User: The target is a PTS EIIB type-3 domain-containing protein from an Erysipelotrichaceae bacterium: MKKIGLFCVGGLTTTLLVNKMKKIANEQGYPLDISAYPTIEMDVKGKNCDLIILGPQAASSLKDVERKYPNKKVMVCDMLAFSQIDAKKILEAAKALLES

The starting design is an antibody Fv: VH: QVQLQQSGTELVMPGASVKMSCKASGYTITKYFMHWVKQRPGQGLEWIGSIFASFDFISHNEKFKGKATLTVDESSSTAYMQLSSLTSEDSAVYFCSRGELFEDYFDYWGQGTSVTVSS VL: DIVLTQSPAILSVSPGERVSFSCRASQNVYQILHWYQQRTNESPRLIIKYANQLASGIPSRFSGSGSGTDFTLSINSVESEDIADYYCQQTLRFPLTFGGGTKLELK

Backbone model:
């Protein structure tokens, strides 16, 4: 089972988003281990991820994260999808990157 | 103007169930978190669970899983909490409270519903 | 679960005094910690959000500080209307948790 880490500010809304992504993934027959973390936990939690998703507020960290984890897949979450809790759009982008 | 109006005092027998309401006005109930909080007499605040109806999201404190059932009726703009298998430990004031998307704090609170489980 | 420990349980003060309330988290909650006031027979009311931001309509004599695991709520000159119970709350992770509360009373 692939591990996805969503790194952003944390809190209630991020948990809601992750739960929705997991539900959609299960309904598609593509189960994923998805967790949300505060961005400051990147050094500890990022090492256990197959894919790292940066929240829009952390987009400027993309190159530093790619440098820290050169063998991991890293993406920035689309800002509009994040603000609208469009879990399906975020999940499809993540799946596409995992399959590349 | 945002208001949360809770149902009145409940006096109930052990083993029974009670369903209390929290009527929301001044906003669209399905687009905000609704939180439920327990406070026993002379005690602190304890989070029971949260619901976000438009995203089919429900989260419970593990202590209350199976005890509390959270629902929202959009047409009446009312959130409900049902407590089952009541014991004296369930005697408390129960609050509903609202949370905005992307704002984690509880910004508006209902006046509370007092539940007394007779011995 | 993230445990919030408030101390002391009771603060006794005279009007005009400065007071501080302590909240300690069992895990790093960054600044995702909020403070509520509850007067006798009333619902809780938000006073500080995100450790140090004053909520709308709250008097400027209230302030908050801290991050990580150690947080402080302060009232720089207590007024009689401030007599209440005060609770900290973390909303970083479910389950959401409150501290045990600190009662502010008049001498």
């Amino acid at each position: 089972m692939k591990k996805i880490g969503l790194f952003c500010v944390g809190g209630l809304t991020t948990t809601l988003l992750v739960n929705k992504m997991k539900k959609i993934a299960n309904e598609q027959g593509y189960p994923l281990d998805i967790s949300a973390y505060p961005t400051i936990e990147m050094d500890v939690k990022g090492k256990n991820c197959d894919l790292i998703i940066l929240g829009p507020q952390a987009a400027s960290s993309l190159k530093d994260v790619e440098r820290k984890y050169p063998n991991k897949k890293v993406m920035v979450c689309d800002m509009l999808a994040f603000s609208q809790i469009d879990a399906k759009k975020i999940l499809e982008a993540a799946k596409a990157l995992l399959e590349s | 103007q945002v208001q949360l109006q809770q149902s009145g005092t409940e006096l109930v027998m052990p083993g029974a169930s009670v369903k209390m309401s929290c009527k929301a006005s001044g906003y669209t109930i399905t687009k905000y978190f609704m939180h439920w909080v327990k406070q026993r007499p002379g005690q602190g605040l304890e989070w029971i669970g949260s619901i976000f109806a438009s995203f089919d999201f429900i989260s419970h404190n593990e202590k209350f899983k199976g005890k509390a059932t959270l629902t929202v009726d959009e047409s009446s703009s009312t959130a409900y909490m049902q407590l089952s298998s009541l014991t004296s430990e369930d005697s408390a004031v129960y609050f509903c409270s609202r949370g905005e998307l992307f704002e984690d704090y509880f910004d508006y609170w209902g006046q509370g519903t007092s539940v007394t489980v007779s011995s | 679960d993230i445990v919030l420990t408030q101390s002391p349980a009771i603060l006794s003060v005279s009007p005009g005094e400065r007071v501080s309330f302590s909240c300690r988290a069992s895990q790093n909650v960054y600044q995702i910690l909020h403070w509520y006031q509850q007067r006798t027979n009333e619902s809780p009311r938000l006073i500080i959000k995100y450790a140090n931001q004053l909520a709308s309509g709250i008097p400027s004599r209230f302030s908050g500080s801290g991050s990580g695991t150690d947080f402080t709520l302060s009232i720089n000159s207590v007024e009689s209307e401030d007599i209440a119970d005060y609770y900290c709350q973390q909303t970083l992770r479910f389950p959401l948790t409150f501290g045990g509360g600190t009662k502010l009373e008049l001498k």

How does it sit on the target?

Model: All structures and binding outcomes here come from computation, not experiment. Numbering is sequential along each chain.

Heavy-chain Phe33, Phe52, Phe55 and Phe57 gather around target Leu16. Target Leu12, also helical, meets heavy-chain Phe33 and Asp104 and light-chain Thr91, Phe94 and Leu96. Heavy-chain Leu101 and Phe102 cover target Thr13 and Ile85, while light-chain Tyr30 lies against target Pro38, Ile40 and Glu41. Each step is compared with the baseline, the best design so far.

User: Is binding worse or better with heavy-chain Asp104 to Gln?

Model: Far worse, as predicted. In CDR-H3, the aspartate touches target Leu12 and hydrogen bonds to its backbone. The variant has no reliable pose, so it is only an inference that neutral glutamine suits this backbone less than a carboxylate does.

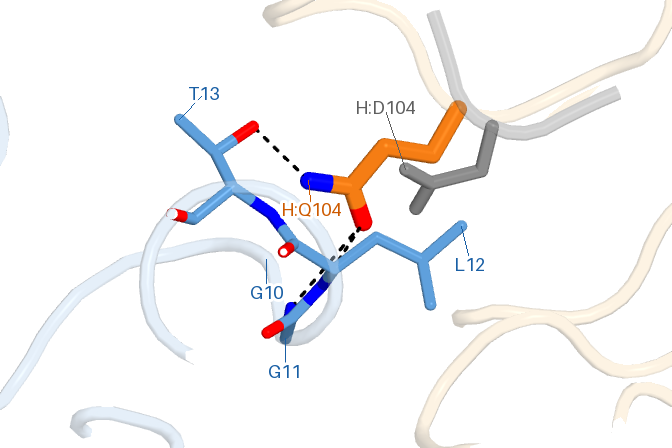
Heavy-chain Asp104 to Gln, with the old side chain gray, the new one orange and target Gly10 through Thr13 blue. In every panel, a dashed line is a polar contact in that particular model; the text counts only contacts that most of the models share.

User: Does heavy-chain Leu101 to Phe, with Asp104 to Pro, reduce affinity?

Model: Yes, predicted affinity drops sharply. The leucine normally rests on target Thr13 and Ile85, and the aspartate on Leu12. The variant cannot be placed with confidence. Proline restricts the loop and phenylalanine adds bulk, but their effects cannot be separated.

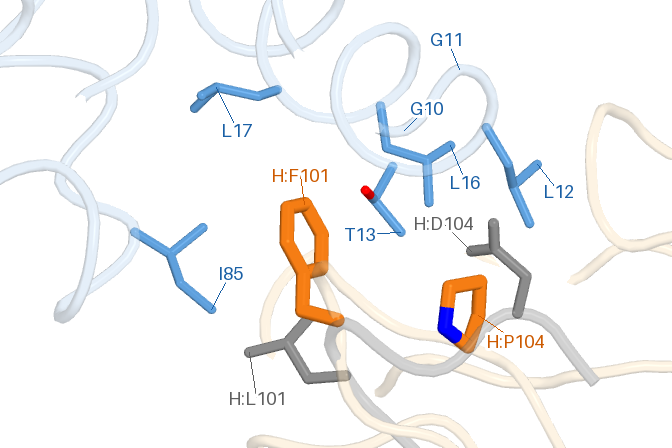
Heavy-chain Leu101 to Phe and Asp104 to Pro, near target Leu12, Thr13 and Ile85.

User: Do heavy-chain Leu101 to Lys and Asp104 to Gly, with light-chain Tyr30 to Phe and Leu92 to Phe, loosen the hold?

Model: Yes, the modelled hold is reduced. Heavy-chain Lys101 gives up target Thr13 and Ile85, and the glycine only grazes Leu12. Light-chain Phe30 trades tyrosine's contacts for target Val9. Light-chain Phe92 gains packing and a backbone hydrogen bond to target Gly11, but the losses apparently outweigh this.

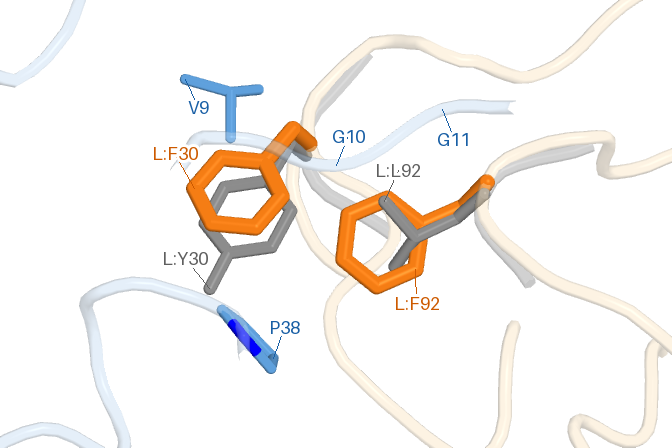
Light-chain Tyr30 to Phe and Leu92 to Phe near target Val9, Gly11 and Pro38, with the old binder laid onto the new pose.

User: Estimate whether light-chain Arg93 to Tyr improves, impairs or maintains binding.

Model: It likely maintains predicted binding, and the baseline stays. This CDR-L3 arginine has no steady contact, whereas tyrosine hydrogen bonds to target Glu41. Meanwhile heavy-chain Asp104 lets go of target Leu12, which may cancel the gain.

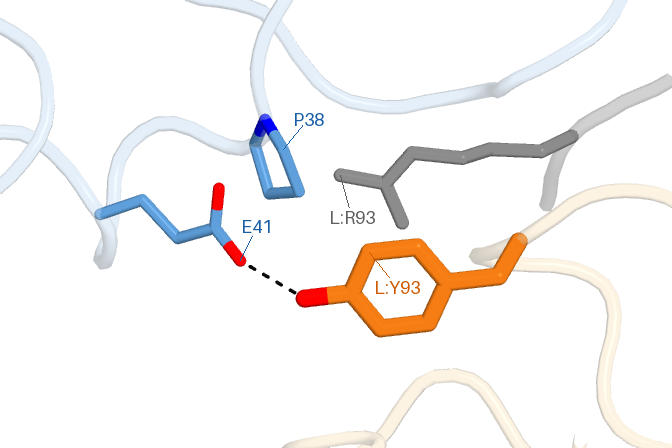
Light-chain Arg93 to Tyr, with target Pro38 and Glu41.

User: Does the light-chain Tyr30 to Thr variant show enhanced affinity over the baseline?

Model: Yes, predicted affinity is enhanced, and Thr30 joins the baseline. In CDR-L1, threonine keeps the packing against target Ile40 but loses Pro38 and the hydrogen bond to Glu41. Those contacts do not explain the gain; perhaps a smaller side chain fits this edge more easily.

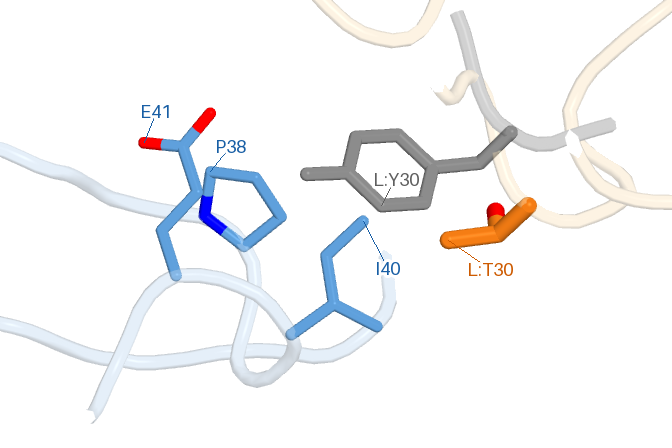
Light-chain Tyr30 to Thr, with target Pro38, Ile40 and Glu41.

User: True or false: light-chain Ile32 to Gln with Thr91 to His would cost some binding.

Model: False; computed binding improves, and both replacements are kept. Glutamine brushes target Val9 as isoleucine does, while histidine trades packing on target Leu12 for a faint touch of Gly11. Heavy-chain Phe57 now reaches target Leu12 and light-chain Phe94 reaches target Gly11, so the benefit may be indirect.

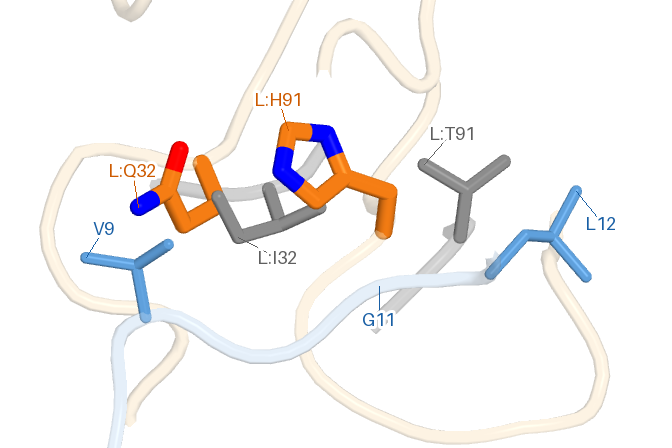
Light-chain Thr91 to His and Ile32 to Gln, with target Val9, Gly11 and Leu12.

User: Is binding worse or better with heavy-chain Phe55 to Leu and Phe57 to Leu?

Model: The prediction is far worse. These CDR-H2 rings together cover target Leu12, Thr15, Leu16, Lys20 and Ile85. The leucines keep only the last three, and heavy-chain Phe52 loses target Leu16. Despite a new backbone hydrogen bond to target Lys20, this helical surface seems to need the broader rings.

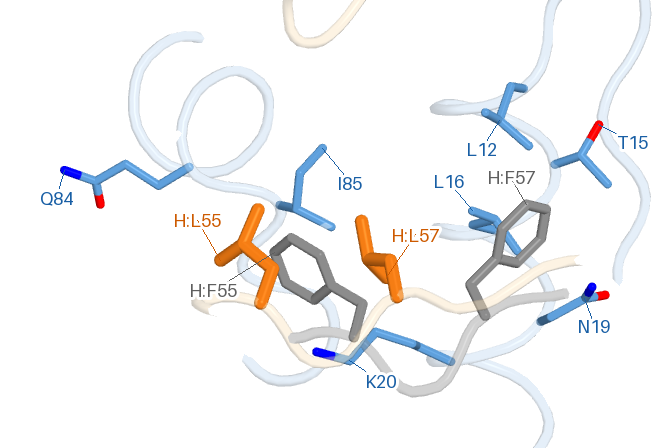
Heavy-chain Phe55 to Leu and Phe57 to Leu, near target Leu12, Leu16, Lys20 and Ile85.

User: Do heavy-chain Phe33 to Ser and Phe55 to Trp, with light-chain Leu92 to Arg and Phe94 to Asn, reduce affinity?

Model: Yes, expected affinity falls greatly, and no dependable pose emerges. In the baseline, heavy-chain Phe33 and light-chain Phe94 both touch target Leu12. Small polar side chains plausibly leave that leucine uncovered, though the other two replacements may also contribute.

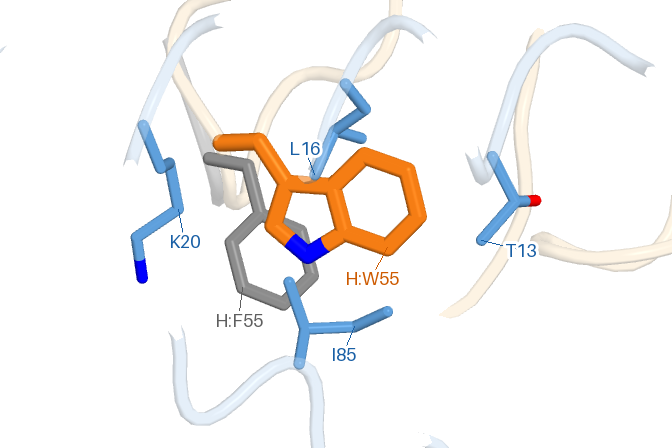
Heavy-chain Phe55 to Trp near target Leu16, Lys20 and Ile85, with the variant laid onto the earlier design's pose.

User: Does heavy-chain Asp104 to Glu weaken the hold?

Model: No, the predicted hold is about the same, so aspartate stays. In this baseline it only skims target Gly11. Glutamate carries the same charge one carbon farther and packs against that glycine, without clear benefit.

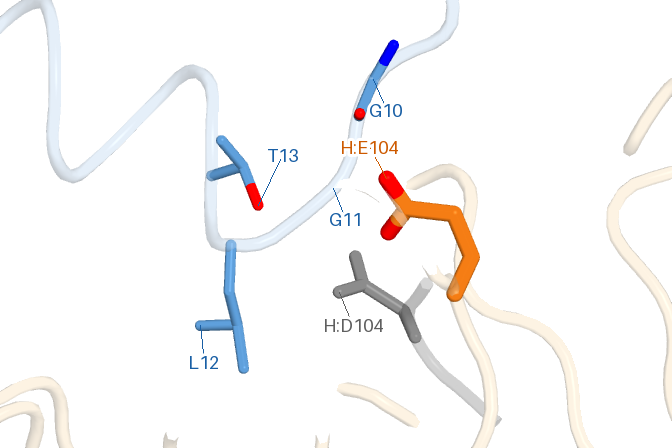
Heavy-chain Asp104 to Glu, with target Gly10 through Thr13.

User: Estimate the effect of heavy-chain Phe102 to Pro with light-chain Thr30 to Tyr, Leu92 to Ala and Arg93 to Lys.

Model: They are expected to impair binding severely. Proline keeps target Phe82 and Ser83 but loses Ile85 and Thr13, including the backbone hydrogen bond. Alanine falls short of target Pro38 and Ile40, and lysine lacks the salt bridge that arginine now makes with target Glu41. Tyrosine adds target Val9, apparently too little to compensate.

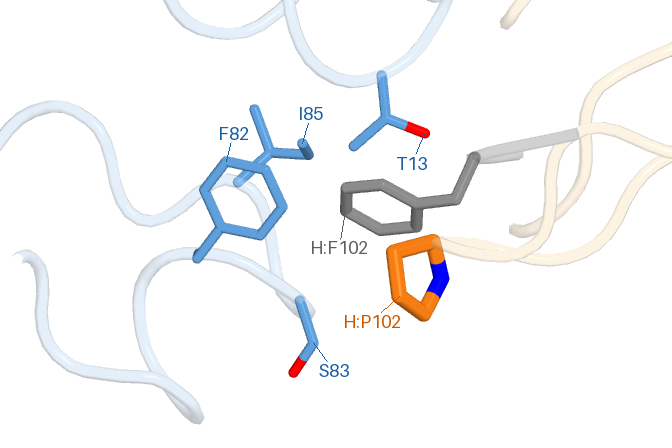
Heavy-chain Phe102 to Pro, with target Thr13, Phe82, Ser83 and Ile85.

User: Does the heavy-chain Phe52 to His variant show enhanced affinity?

Model: No, computed affinity is comparable, and phenylalanine remains. Both side chains lie against target Leu16, suggesting that this CDR-H2 position tolerates a smaller, more polar ring.

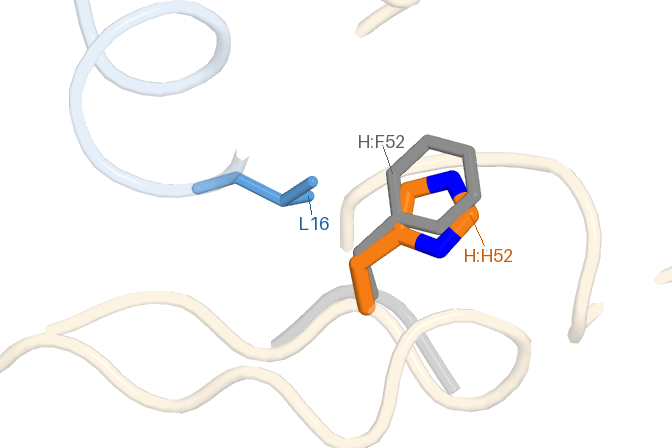
Heavy-chain Phe52 to His, with target Leu16.

User: True or false: heavy-chain Ser50 to Leu would cost some binding.

Model: True, and the predicted loss is large. The CDR-H2 serine hardly reaches target Leu12. Leucine packs against it, but heavy-chain Phe57 loses that same residue and light-chain Phe94 loses target Gly11. The added bulk probably displaces useful neighbours.

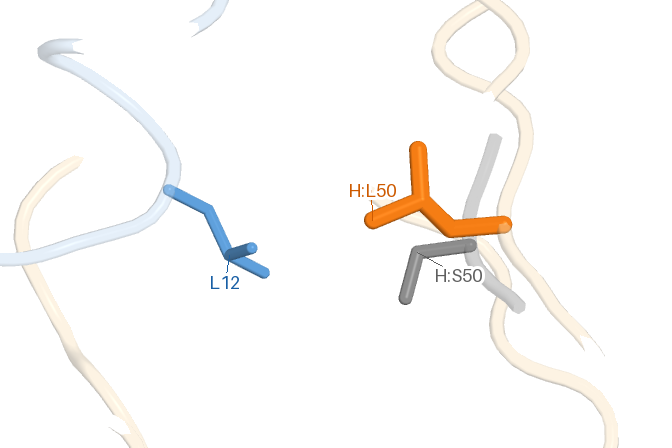
Heavy-chain Ser50 to Leu, with target Leu12.

User: Is binding worse or better with heavy-chain Phe52 to Asn, Phe55 to Leu and Phe57 to Tyr, plus light-chain Phe94 to Asn?

Model: Far worse in the prediction, with no trustworthy pose. The three heavy-chain rings normally surround target Leu16, and the light-chain ring covers target Gly11 and Leu12. Making this group smaller and more polar overall probably suits those leucines poorly.

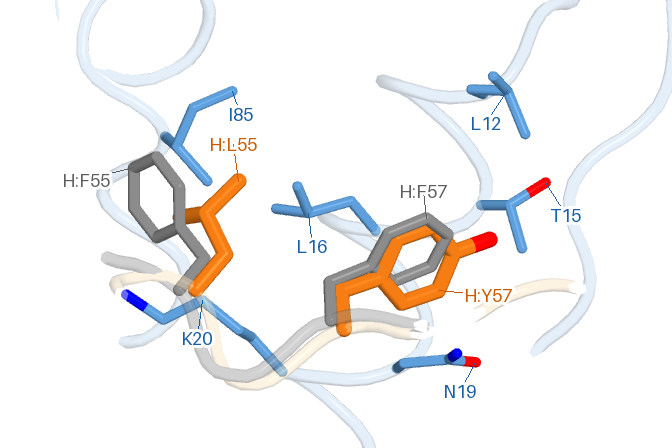
Heavy-chain Phe57 to Tyr and Phe55 to Leu near target Leu12, Leu16 and Lys20, with the variant laid onto the earlier design's pose.

User: Does heavy-chain Asp104 to Glu, with light-chain Leu33 to Phe, His91 to Thr and Phe94 to Met, reduce affinity?

Model: No, it raises predicted affinity, and all four enter the baseline. Glutamate packs against target Gly11 and hydrogen bonds to Thr13 and the Leu12 backbone. Methionine preserves the packing on target Gly11 and Leu12, threonine grazes Gly11 as histidine does, and light-chain Phe33 makes no lasting contact.

Elsewhere, heavy-chain Asp56 gains a salt bridge to target Lys23, and light-chain Leu92 a backbone hydrogen bond to target Gly11. Since glutamate alone changes little, its companions may help position it.

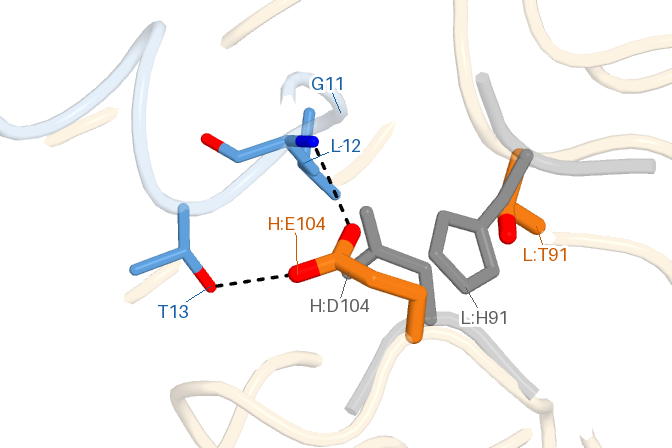
Heavy-chain Asp104 to Glu and light-chain His91 to Thr, with target Gly11, Leu12 and Thr13.

User: Do heavy-chain Gly99 to Ser and light-chain Met94 to Phe reduce the hold?

Model: Yes, the modelled hold weakens. Serine adds a slight touch of target Leu12, and phenylalanine keeps Leu12 but exchanges Gly11 for Thr15. Heavy-chain Glu104 loses its hydrogen bond to target Thr13 while gaining one to the Gly11 backbone. That rearrangement may be unfavorable, but neither replacement can be singled out.

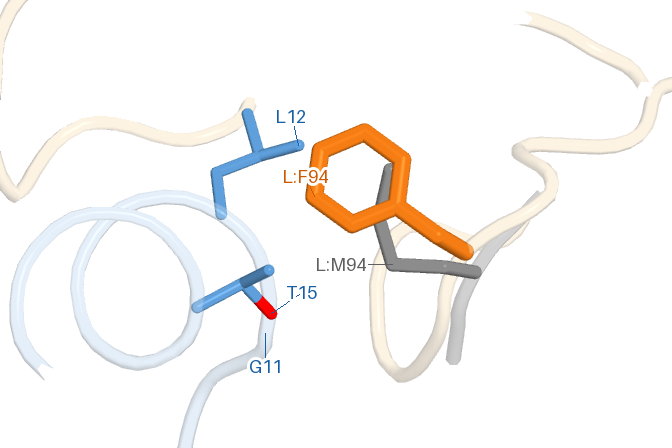
Light-chain Met94 to Phe, with target Gly11, Leu12 and Thr15.

User: Estimate the effect of heavy-chain Leu101 to Tyr, Phe102 to Gly and Asp107 to Val, with light-chain Arg93 to Gln.

Model: They are predicted to impair binding greatly. Tyrosine picks up target Ser83 and Gln84, but glycine loses the ring's packing and the backbone hydrogen bond to target Thr13. Glutamine drops the salt bridge with target Glu41, while heavy-chain position 107 has no steady contact either way. The tyrosine seems unable to offset these losses.

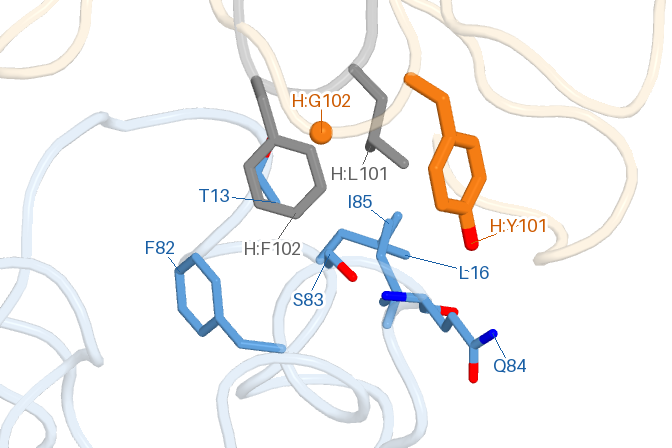
Heavy-chain Leu101 to Tyr and Phe102 to Gly, near target Thr13 and Phe82 through Ile85.

User: Does heavy-chain His35 to Ile with light-chain Thr30 to Tyr enhance affinity?

Model: No, predicted affinity is much diminished. In CDR-H1, histidine and isoleucine both just brush target Leu12. Tyrosine keeps target Ile40 and adds a hydrogen bond to its backbone, so the contacts do not explain the decline.

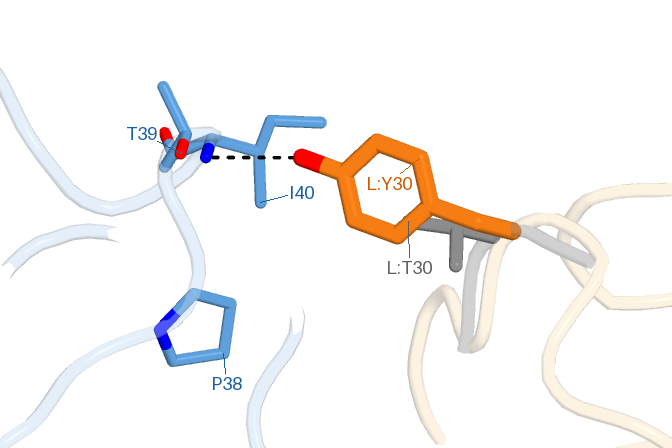
Light-chain Thr30 to Tyr, with target Pro38, Thr39 and Ile40.

User: Which design is best overall?

Model: The current baseline, predicted to bind far better than the start: VH: QVQLQQSGTELVMPGASVKMSCKASGYTITKYFMHWVKQRPGQGLEWIGSIFASFDFISHNEKFKGKATLTVDESSSTAYMQLSSLTSEDSAVYFCSRGELFEEYFDYWGQGTSVTVSS VL: DIVLTQSPAILSVSPGERVSFSCRASQNVTQQFHWYQQRTNESPRLIIKYANQLASGIPSRFSGSGSGTDFTLSINSVESEDIADYYCQQTLRMPLTFGGGTKLELK

It carries heavy-chain Asp104 to Glu and light-chain Tyr30 to Thr, Ile32 to Gln, Leu33 to Phe and Phe94 to Met. Light-chain position 91 is threonine again, and the modelled interface is confident.

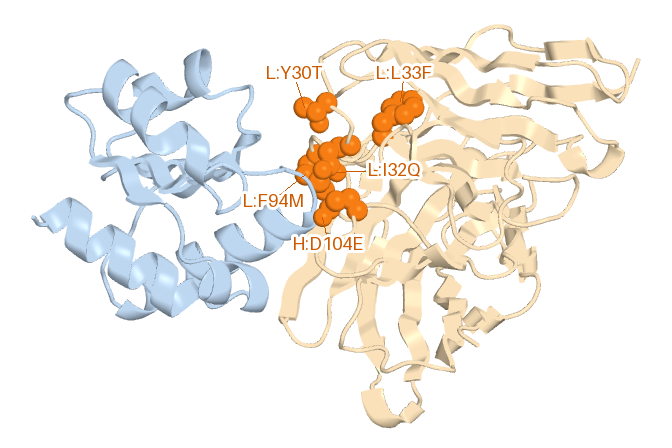
The whole final complex, target pale blue and binder pale orange, with side chains that differ from the start as orange spheres.

User: What does this target want from a binder?

Model: The predictions favor hydrophobic cover over target Leu12 and Leu16: phenylalanines at heavy-chain 33, 55 and 57, a ring at heavy-chain 52 and, in the best combination, light-chain Met94. Heavy-chain Leu101 and Phe102 extend that cover to target Thr13 and Ile85, with an acidic side chain at heavy-chain 104 facing the target Leu12 backbone.

At the edges, they favor small light-chain Thr30 against target Ile40. The best design also has light-chain Leu92 on target Pro38, and salt bridges from heavy-chain Asp56 to target Lys23 and light-chain Arg93 to target Glu41.

They disfavor bulk at heavy-chain 50, tyrosine at light-chain 30, and combinations that strip the central rings or put proline or glycine at heavy-chain 102 or 104. An added contact is no guarantee of better predicted binding, especially when neighbours lose theirs.